Interviewer: How does a nanobody grip a largely helical patch where isoleucine and tyrosines lie among charged side chains? It has to cover the greasy surfaces without stranding the charges away from water. The target is a bacterial response regulator receiver protein.

The target sequence is: MSSVLIVENNDFFRRSFKEILKMYIPSLSVYESVDGSDVLAKIEQTSPDMVFMDIRLPGKNGLDLTREIKGHHPNLVISVFTSYDLPEYRKIAEEYGADHFVLKDALSGAEIAAMVKAVIEKKKRMAPVVNRKRATFVVQASIN

The starting nanobody is: EVQLVESGGGLVQAGGSLRLSCVASGIIVSLAILAWYRQPPGNERDWVATIYNDFTSYADSVKGRFTVSRDNAKNTLYLQMNSLEPEDTATYYCWDPDREIWGQGTLVTVSS

Co-folded model of the target and the binder:
């Protein structure tokens, strides 16, 4: 069973994102973390194929969480999802092991779903998995 | 109230050096993501350097010439600028991206 975890405190965005993913990928299990406090526990409980990580969380820094998760789960795909196209955020996300850096308004629902499908497909081709790291390349476009 | 106050700008000859300071109040510099930006005359602000924890990163145009650092006891961020070129002429800003706070800027003019 393929699954994702969405770490996002904005209720409207998080709900909309989940609905979009399930519309394009009806079999996908979508788990949620509102404030990032339970992210490690949820990863252990749900074994997601991919995490979407917002940077600005209540009382937490999503970039720090990314580094912490990668320390425990080096092969877990983490996509940093943010409203802020800032070089400092991109560089820190890259350094901390994020697999993608994505602007929230840059991709359509279909493109986000394609990204999830690509991650799931790659994991199927790589079983059993050897240590894989370092794909901090970002997928983004600014929409004006 | 969070404030960032830059200082240390001035007129310097090409090949020279200058150290900029950014004194912070209302935040703890050692716990913050902080960046230097610069705005050349008539242009937009460009990212220069970032510091967070032990991580530093630089724009390609300044790599090897500029060094970002901080003094936690003084709650101050620094930008050491060496081998200055006329193209480095700009107003330099300290920036806290999480709080979206800019300093007032300090002007650096590099003469040929």
């Amino acid at each position: 069973m393929s699954s994702v975890l969405i770490v996002e405190n904005n209720d409207f965005f998080r709900r909309s994102f989940k609905e979009i993913l399930k519309m394009y990928i009806p079999s996908l299990s979508v788990y949620e973390s509102v404030d990032g406090s339970d992210v490690l526990a949820k990863i252990e409980q749900t074994s997601p194929d991919m995490v979407f990580m917002d940077i600005r969380l209540p009382g937490k820094n999503g970039l720090d969480l990314t580094r912490e998760i990668k320390g425990h789960h080096p092969n877990l795909v983490i996509s940093v999802f943010t409203s802020y196209d800032l070089p400092e955020y991109r560089k820190i996300a890259e350094e901390y092991g994020a697999d993608h850096f994505v602007l929230k308004d840059a991709l359509s629902g279909a493109e986000i779903a394609a990204m999830v499908k690509a991650v799931i497909e790659k994991k199927k081709r790589m079983a059993p998995v050897v240590n894989r790291k370092r794909a901090t390349f970002v997928v983004q476009a600014s929409i004006n | 109230e969070v404030q960032l106050v830059e200082s240390g700008g001035g007129l310097v000859q090409a090949g020279g050096s200058l150290r900029l300071s950014c004194v912070a109040s209302g935040i703890i510099v050692s716990l913050a993501i902080l960046a230097w930006y610069r705005q050349p005359p008539g242009n937009e602000r460009d990212w220069v350097a970032t510091i967070y924890n032990d991580f530093t990163s630089y724009a390609d145009s300044v790599k090897g010439r500029f060094t970002v650092s901080r003094d936690n006891a003084k709650n101050t961020l620094y930008l050491q600028m060496n081998s200055l070129e006329p193209e480095d002429t700009a107003t330099y800003y300290c920036w806290d991206p999480d709080r979206e706070i800019w300093g007032q800027g300090t002007l650096v003019t590099v003469s040929s």

Designer: The structures and all effects on binding here come from computational prediction, not laboratory measurement. With each chain numbered sequentially, the binder's CDR2 meets target D64, K91, I92, E95 and Y96, while CDR3 meets target R56, E88 and Y89. CDR1 and the framework add contacts around target E88 and K91.

Interviewer: Suppose the starting design, our baseline, acquires F55D in CDR2. Which way does binding move?

Designer: Sharply downward, the prediction says. Binder F55 lies against target K91, I92 and E95, whereas the aspartate variant has no reliable docking. Plausibly it loses the ring's cover over I92 and brings negative charge too near E95.

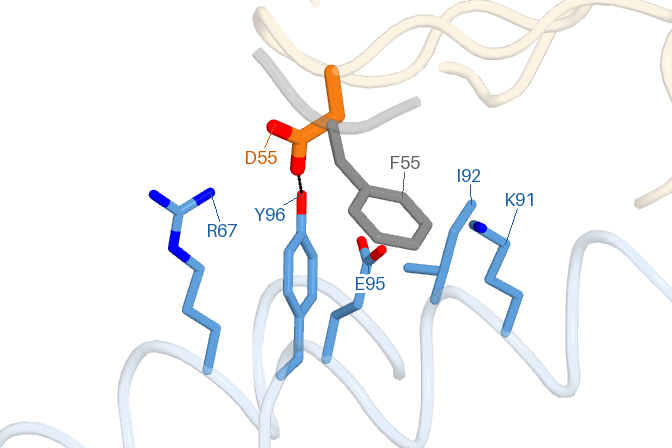
Binder F55D near target R67, K91, I92, E95 and Y96, with the old side chain gray, the new one orange and target residues blue. Throughout, dashed lines are the polar contacts of just the one model drawn; a bond that most other predictions lack is treated as absent in the text.

Interviewer: How does I33L, in CDR1, compare with the baseline?

Designer: It is predicted to underperform. Both isomers touch target E88, Y89 and I92, so the contacts don't explain the loss. Isoleucine's branch near the backbone may simply fit better.

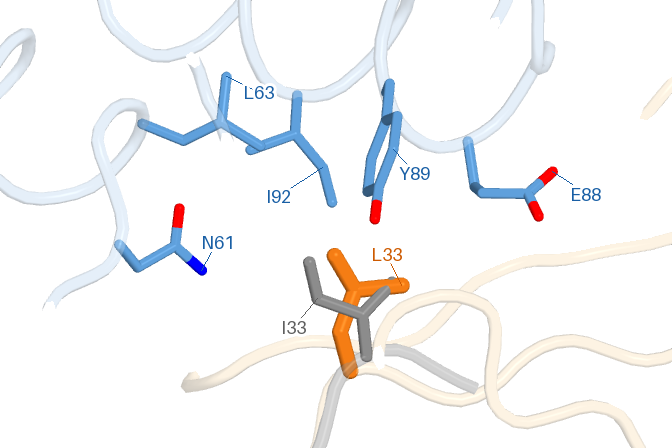
Binder I33L with target N61, L63, E88, Y89 and I92.

Interviewer: What is your best estimate for S57A in CDR2: does it strengthen, weaken or preserve binding?

Designer: Strengthens, by this prediction, so it joins the baseline. Serine and alanine both rest against target K91. Lysine has a long hydrocarbon stem, and I infer that a methyl group suits it better than a hydroxyl making no hydrogen bond to the target.

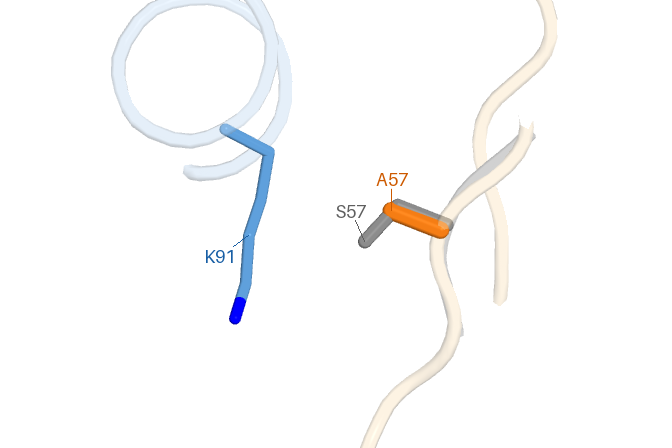
Binder S57A beside target K91.

Interviewer: Is the A57D variant a weaker or stronger partner?

Designer: Weaker, as modelled, so alanine stays. Aspartate only grazes target K91, despite their opposite charges. Elsewhere, binder A35 gains contact with target E88, binder D54 a salt bridge to target R67, and binder D98 a backbone hydrogen bond to target R56. But binder W47 and P97 lose their packing against target P87 and Y89, respectively. The gains apparently fail to repay the lost packing.

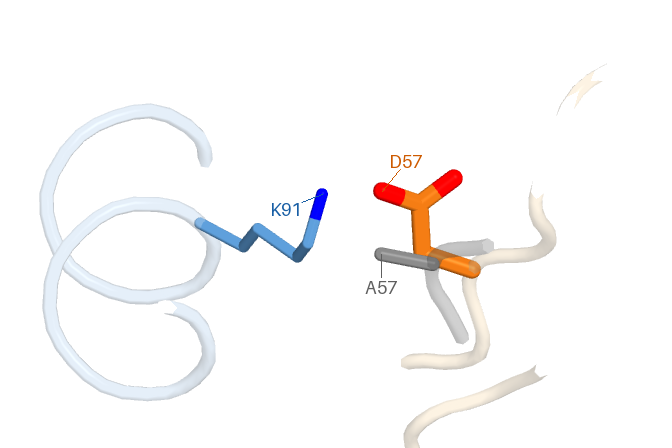
Binder A57D beside target K91.

Interviewer: Would W95G, in CDR3, be a step backward?

Designer: Yes, predicted binding worsens greatly. Binder W95 donates a hydrogen bond to target E88, and with glycine no convincing complex emerges. Losing the indole removes both that donor and considerable bulk, which may also support the loop.

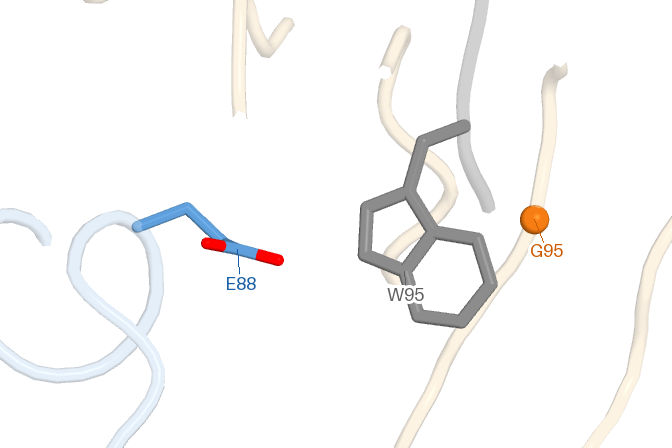
Binder W95G with target E88.

Interviewer: Briefly, what is the expected effect of F55Y?

Designer: It is expected to diminish binding. Tyrosine keeps the ring's contacts with target K91, I92 and E95, and even adds a hydrogen bond to the K91 backbone. Perhaps that bond doesn't cover the cost of stripping water from the hydroxyl.

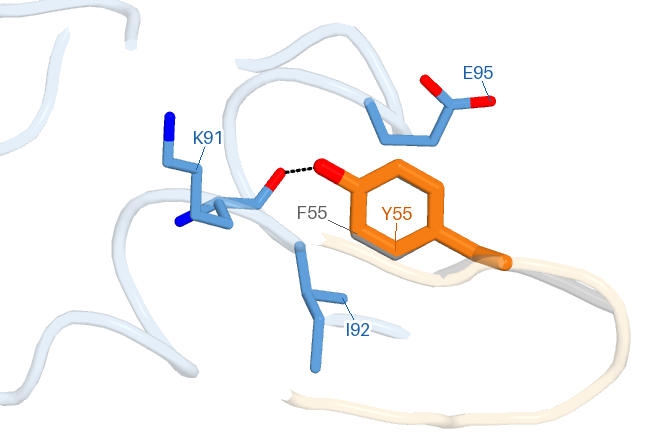
Binder F55Y against target K91, I92 and E95.

Interviewer: If the baseline takes on P97K in CDR3, where does binding go?

Designer: Far downward, in the prediction. Binder P97 nestles against target E88 and Y89 while its backbone hydrogen-bonds to target R56. The lysine variant cannot be placed with confidence. Proline's rigid ring probably shapes the loop for those contacts.

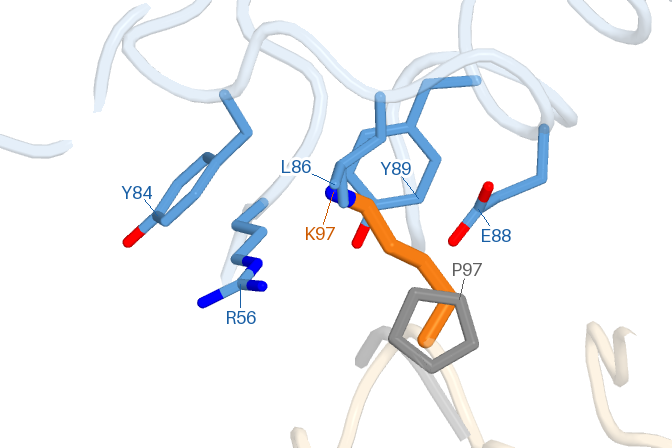
Binder P97K laid onto the earlier design's pose, with target R56, Y84, L86, E88 and Y89.

Interviewer: How does N53S, in CDR2, measure up against the baseline?

Designer: It falls far short in modelled binding. Binder N53 hydrogen-bonds to target Y96, which serine hardly reaches. Serine can form hydrogen bonds too, but it seems too short for this one.

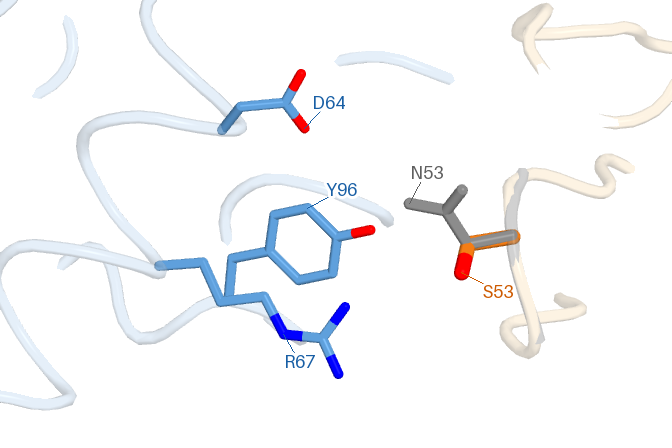
Binder N53S with target D64, R67 and Y96.

Interviewer: Would you estimate that P97R strengthens, weakens or preserves binding?

Designer: Weakens it severely, by the computed estimate. Proline's contacts with target R56, E88 and Y89 give way to an uncertain arrangement. Arginine could in principle pair with E88, but as with lysine, charge seems a poor replacement for a compact ring.

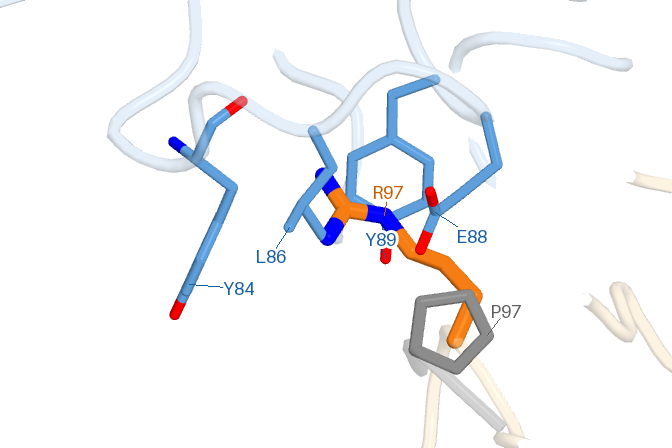
Binder P97R overlaid on the earlier design's pose, with target Y84, L86, E88 and Y89.

Interviewer: Does F55H make a weaker or stronger partner?

Designer: A much weaker one is predicted, with no dependable binding geometry. Histidine is aromatic but smaller and more polar than phenylalanine, so the surface formed by target K91, I92 and E95 appears to need hydrophobic character as well as a ring.

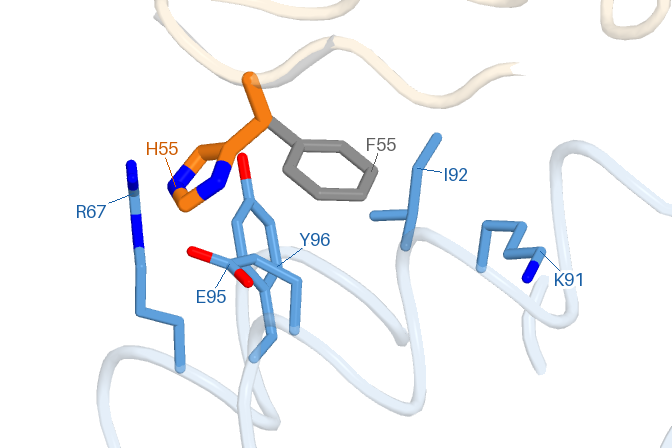
Binder F55H laid onto the earlier design's pose, with target R67, K91, I92, E95 and Y96.

Interviewer: This round brings Y52F, in CDR2. Is that a step backward?

Designer: Yes, a large one in predicted binding. The ring still touches target D64, I92 and Y96, but its hydrogen bond to D64 goes with the hydroxyl. Binder N53 gains a hydrogen bond to target D64, and binder D98 one to target N61, yet these apparently cannot compensate.

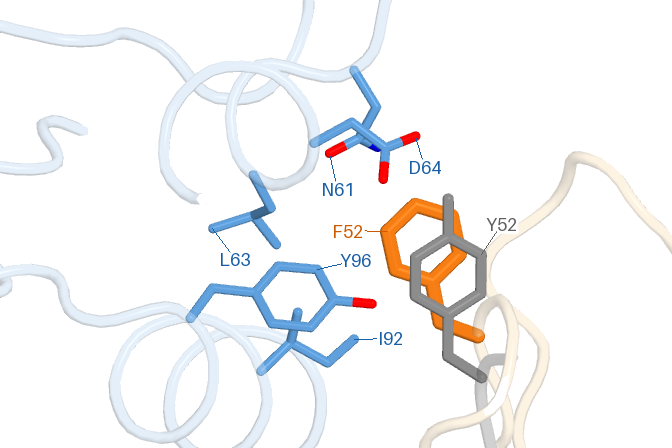
Binder Y52F among target N61, L63, D64, I92 and Y96.

Interviewer: In short, what should we expect from Y52R?

Designer: Diminished binding is expected. Arginine trades tyrosine's hydrogen bond and packing at target D64 for a salt bridge, and still lies against target I92 and Y96. Binder D98 also gains a hydrogen bond to target N61. Keeping a polar link to D64 may explain why this substitution costs less than phenylalanine, though a flexible chain probably fits less well than tyrosine's ring.

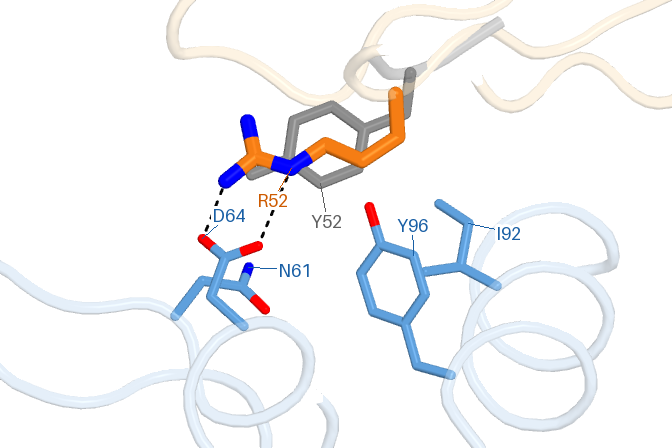
Binder Y52R with target N61, D64, I92 and Y96.

Interviewer: Imagine the baseline acquires L31E in CDR1. Which direction does binding take?

Designer: Upward, according to the prediction, and the baseline now carries S57A+L31E. Neither leucine nor glutamate holds a steady contact with the target here, so direct contacts don't explain the gain. An effect on loop shape or long-range electrostatics is only a guess.

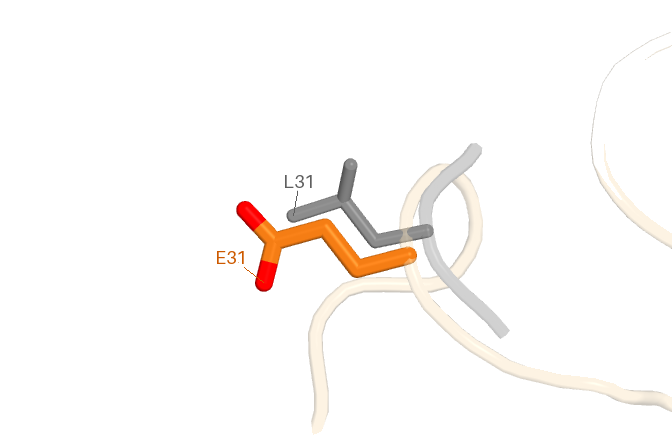
Binder L31E, with no target residue close enough to be drawn.

Interviewer: How do you rate N53E against that baseline?

Designer: It is predicted to do far worse. The hydrogen bond to target Y96 disappears, and glutamate forms a salt bridge with target R67 while sitting close to the negative target D64. Repulsion may add to the damage, but serine's result suggests that losing the Y96 bond is costly in itself.

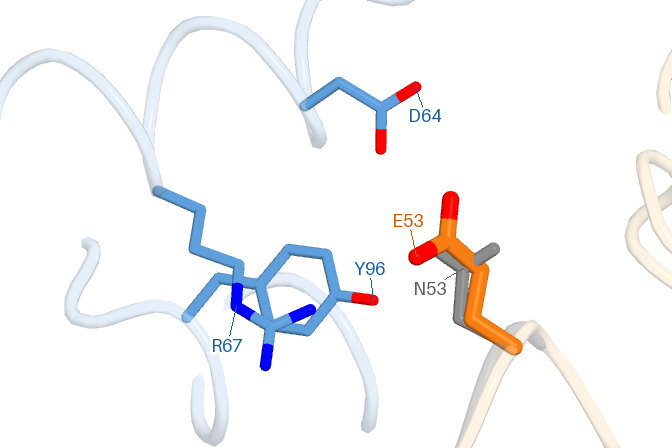
Binder N53E with target D64, R67 and Y96.

Interviewer: And your estimate for Y52D: is binding strengthened, weakened or preserved?

Designer: Greatly weakened, as computed. In this baseline, binder Y52 hydrogen-bonds to both N61 and D64 of the target, and its ring meets target D64, I92 and Y96. The aspartate variant finds no trustworthy placement, probably because it gives up the ring and sets an acid near an acid.

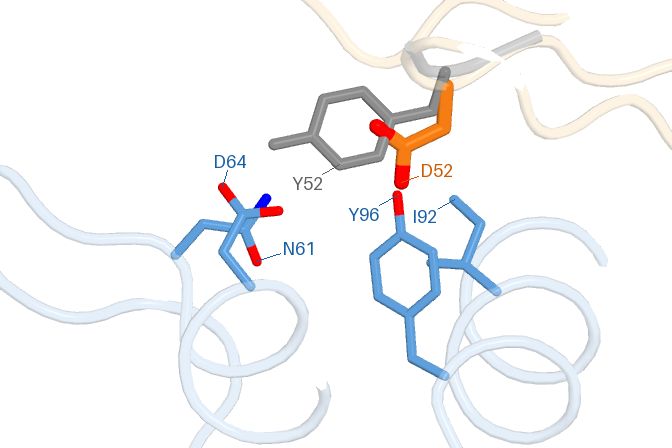
Binder Y52D overlaid on the earlier design's pose, with target N61, D64, I92 and Y96.

Interviewer: Is Y52E a weaker or stronger partner than the baseline?

Designer: Far weaker, it appears from the prediction, and its docking is just as uncertain. Glutamate has more reach than aspartate, but presumably faces the same repulsion from target D64 and offers no aromatic face to target I92 and Y96.

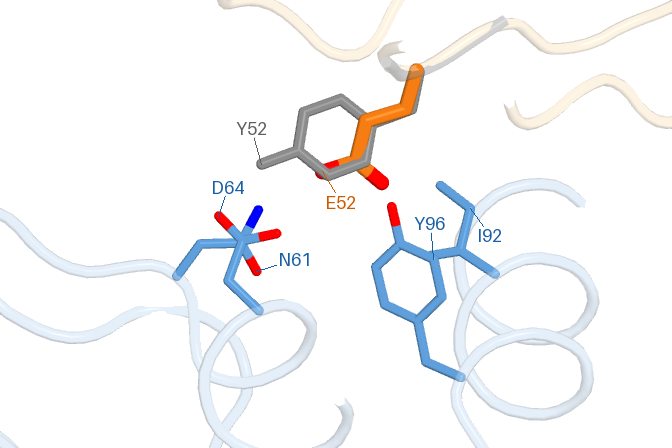
Binder Y52E laid onto the earlier design's pose, with target N61, D64, I92 and Y96.

Interviewer: Would P97Y set the binder back?

Designer: Yes, modelled binding drops steeply, and no credible complex replaces proline's contacts with target R56, E88 and Y89. Tyrosine is uncharged, so charge alone cannot explain the losses here. Like lysine and arginine, it adds bulk and frees the backbone, and either change could be responsible.

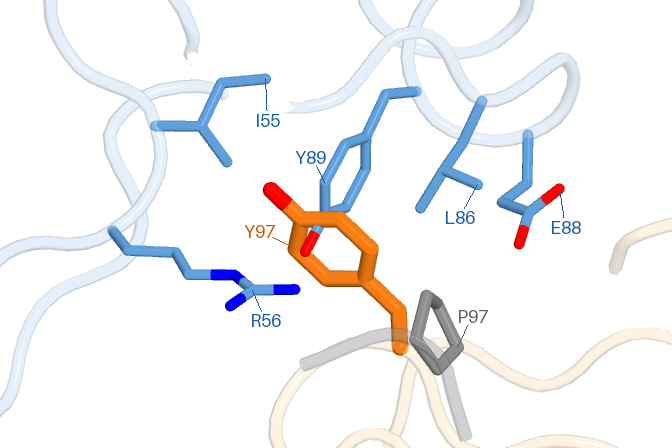
Binder P97Y overlaid on the earlier design's pose, with target I55, R56, L86, E88 and Y89.

Interviewer: Which design comes out best overall?

Designer: S57A+L31E, which is predicted to bind far better than the start and has a confidently modelled interface.

Its sequence is: EVQLVESGGGLVQAGGSLRLSCVASGIIVSEAILAWYRQPPGNERDWVATIYNDFTAYADSVKGRFTVSRDNAKNTLYLQMNSLEPEDTATYYCWDPDREIWGQGTLVTVSS

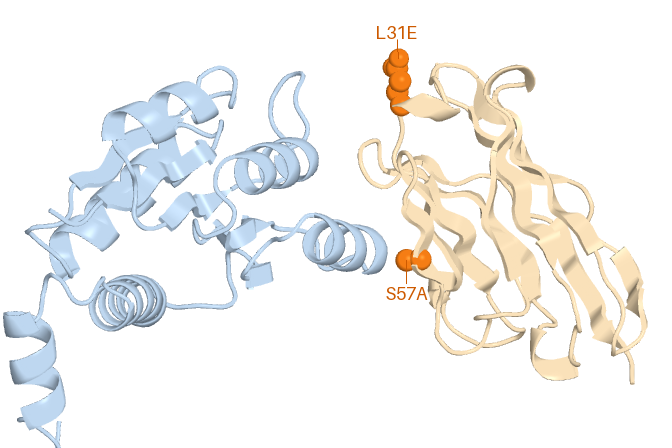
The whole final complex, with the target pale blue, the binder pale orange and the side chains that differ from the start as orange spheres.

Interviewer: So what does this target want from a binder?

Designer: In CDR2, the predictions favor tyrosine at 52, combining a ring against target I92 and Y96 with a hydroxyl for target N61 and D64. They favor asparagine at 53 to bond with target Y96, phenylalanine at 55 over target K91, I92 and E95, and a small, nonpolar alanine at 57. In CDR3 they favor tryptophan at 95 as a donor to target E88 and proline at 97. In CDR1 they favor isoleucine at 33 and, for unclear reasons, glutamate at 31.

Binder Y37, W47 and T50 also line the interface, while binder D98 hydrogen-bonds to target Y89 and binder E100 pairs with target R56, but no round tests those positions.

The predictions argue against acids at binder 52, 53, 55 and 57, large side chains at 97, and stripping the side chain from 95. Hydroxyls need judging site by site, since removing one at 52 and adding one at 55 both lower predicted binding. On this surface, a new salt bridge or hydrogen bond is not enough reason to give up a side chain that already fits.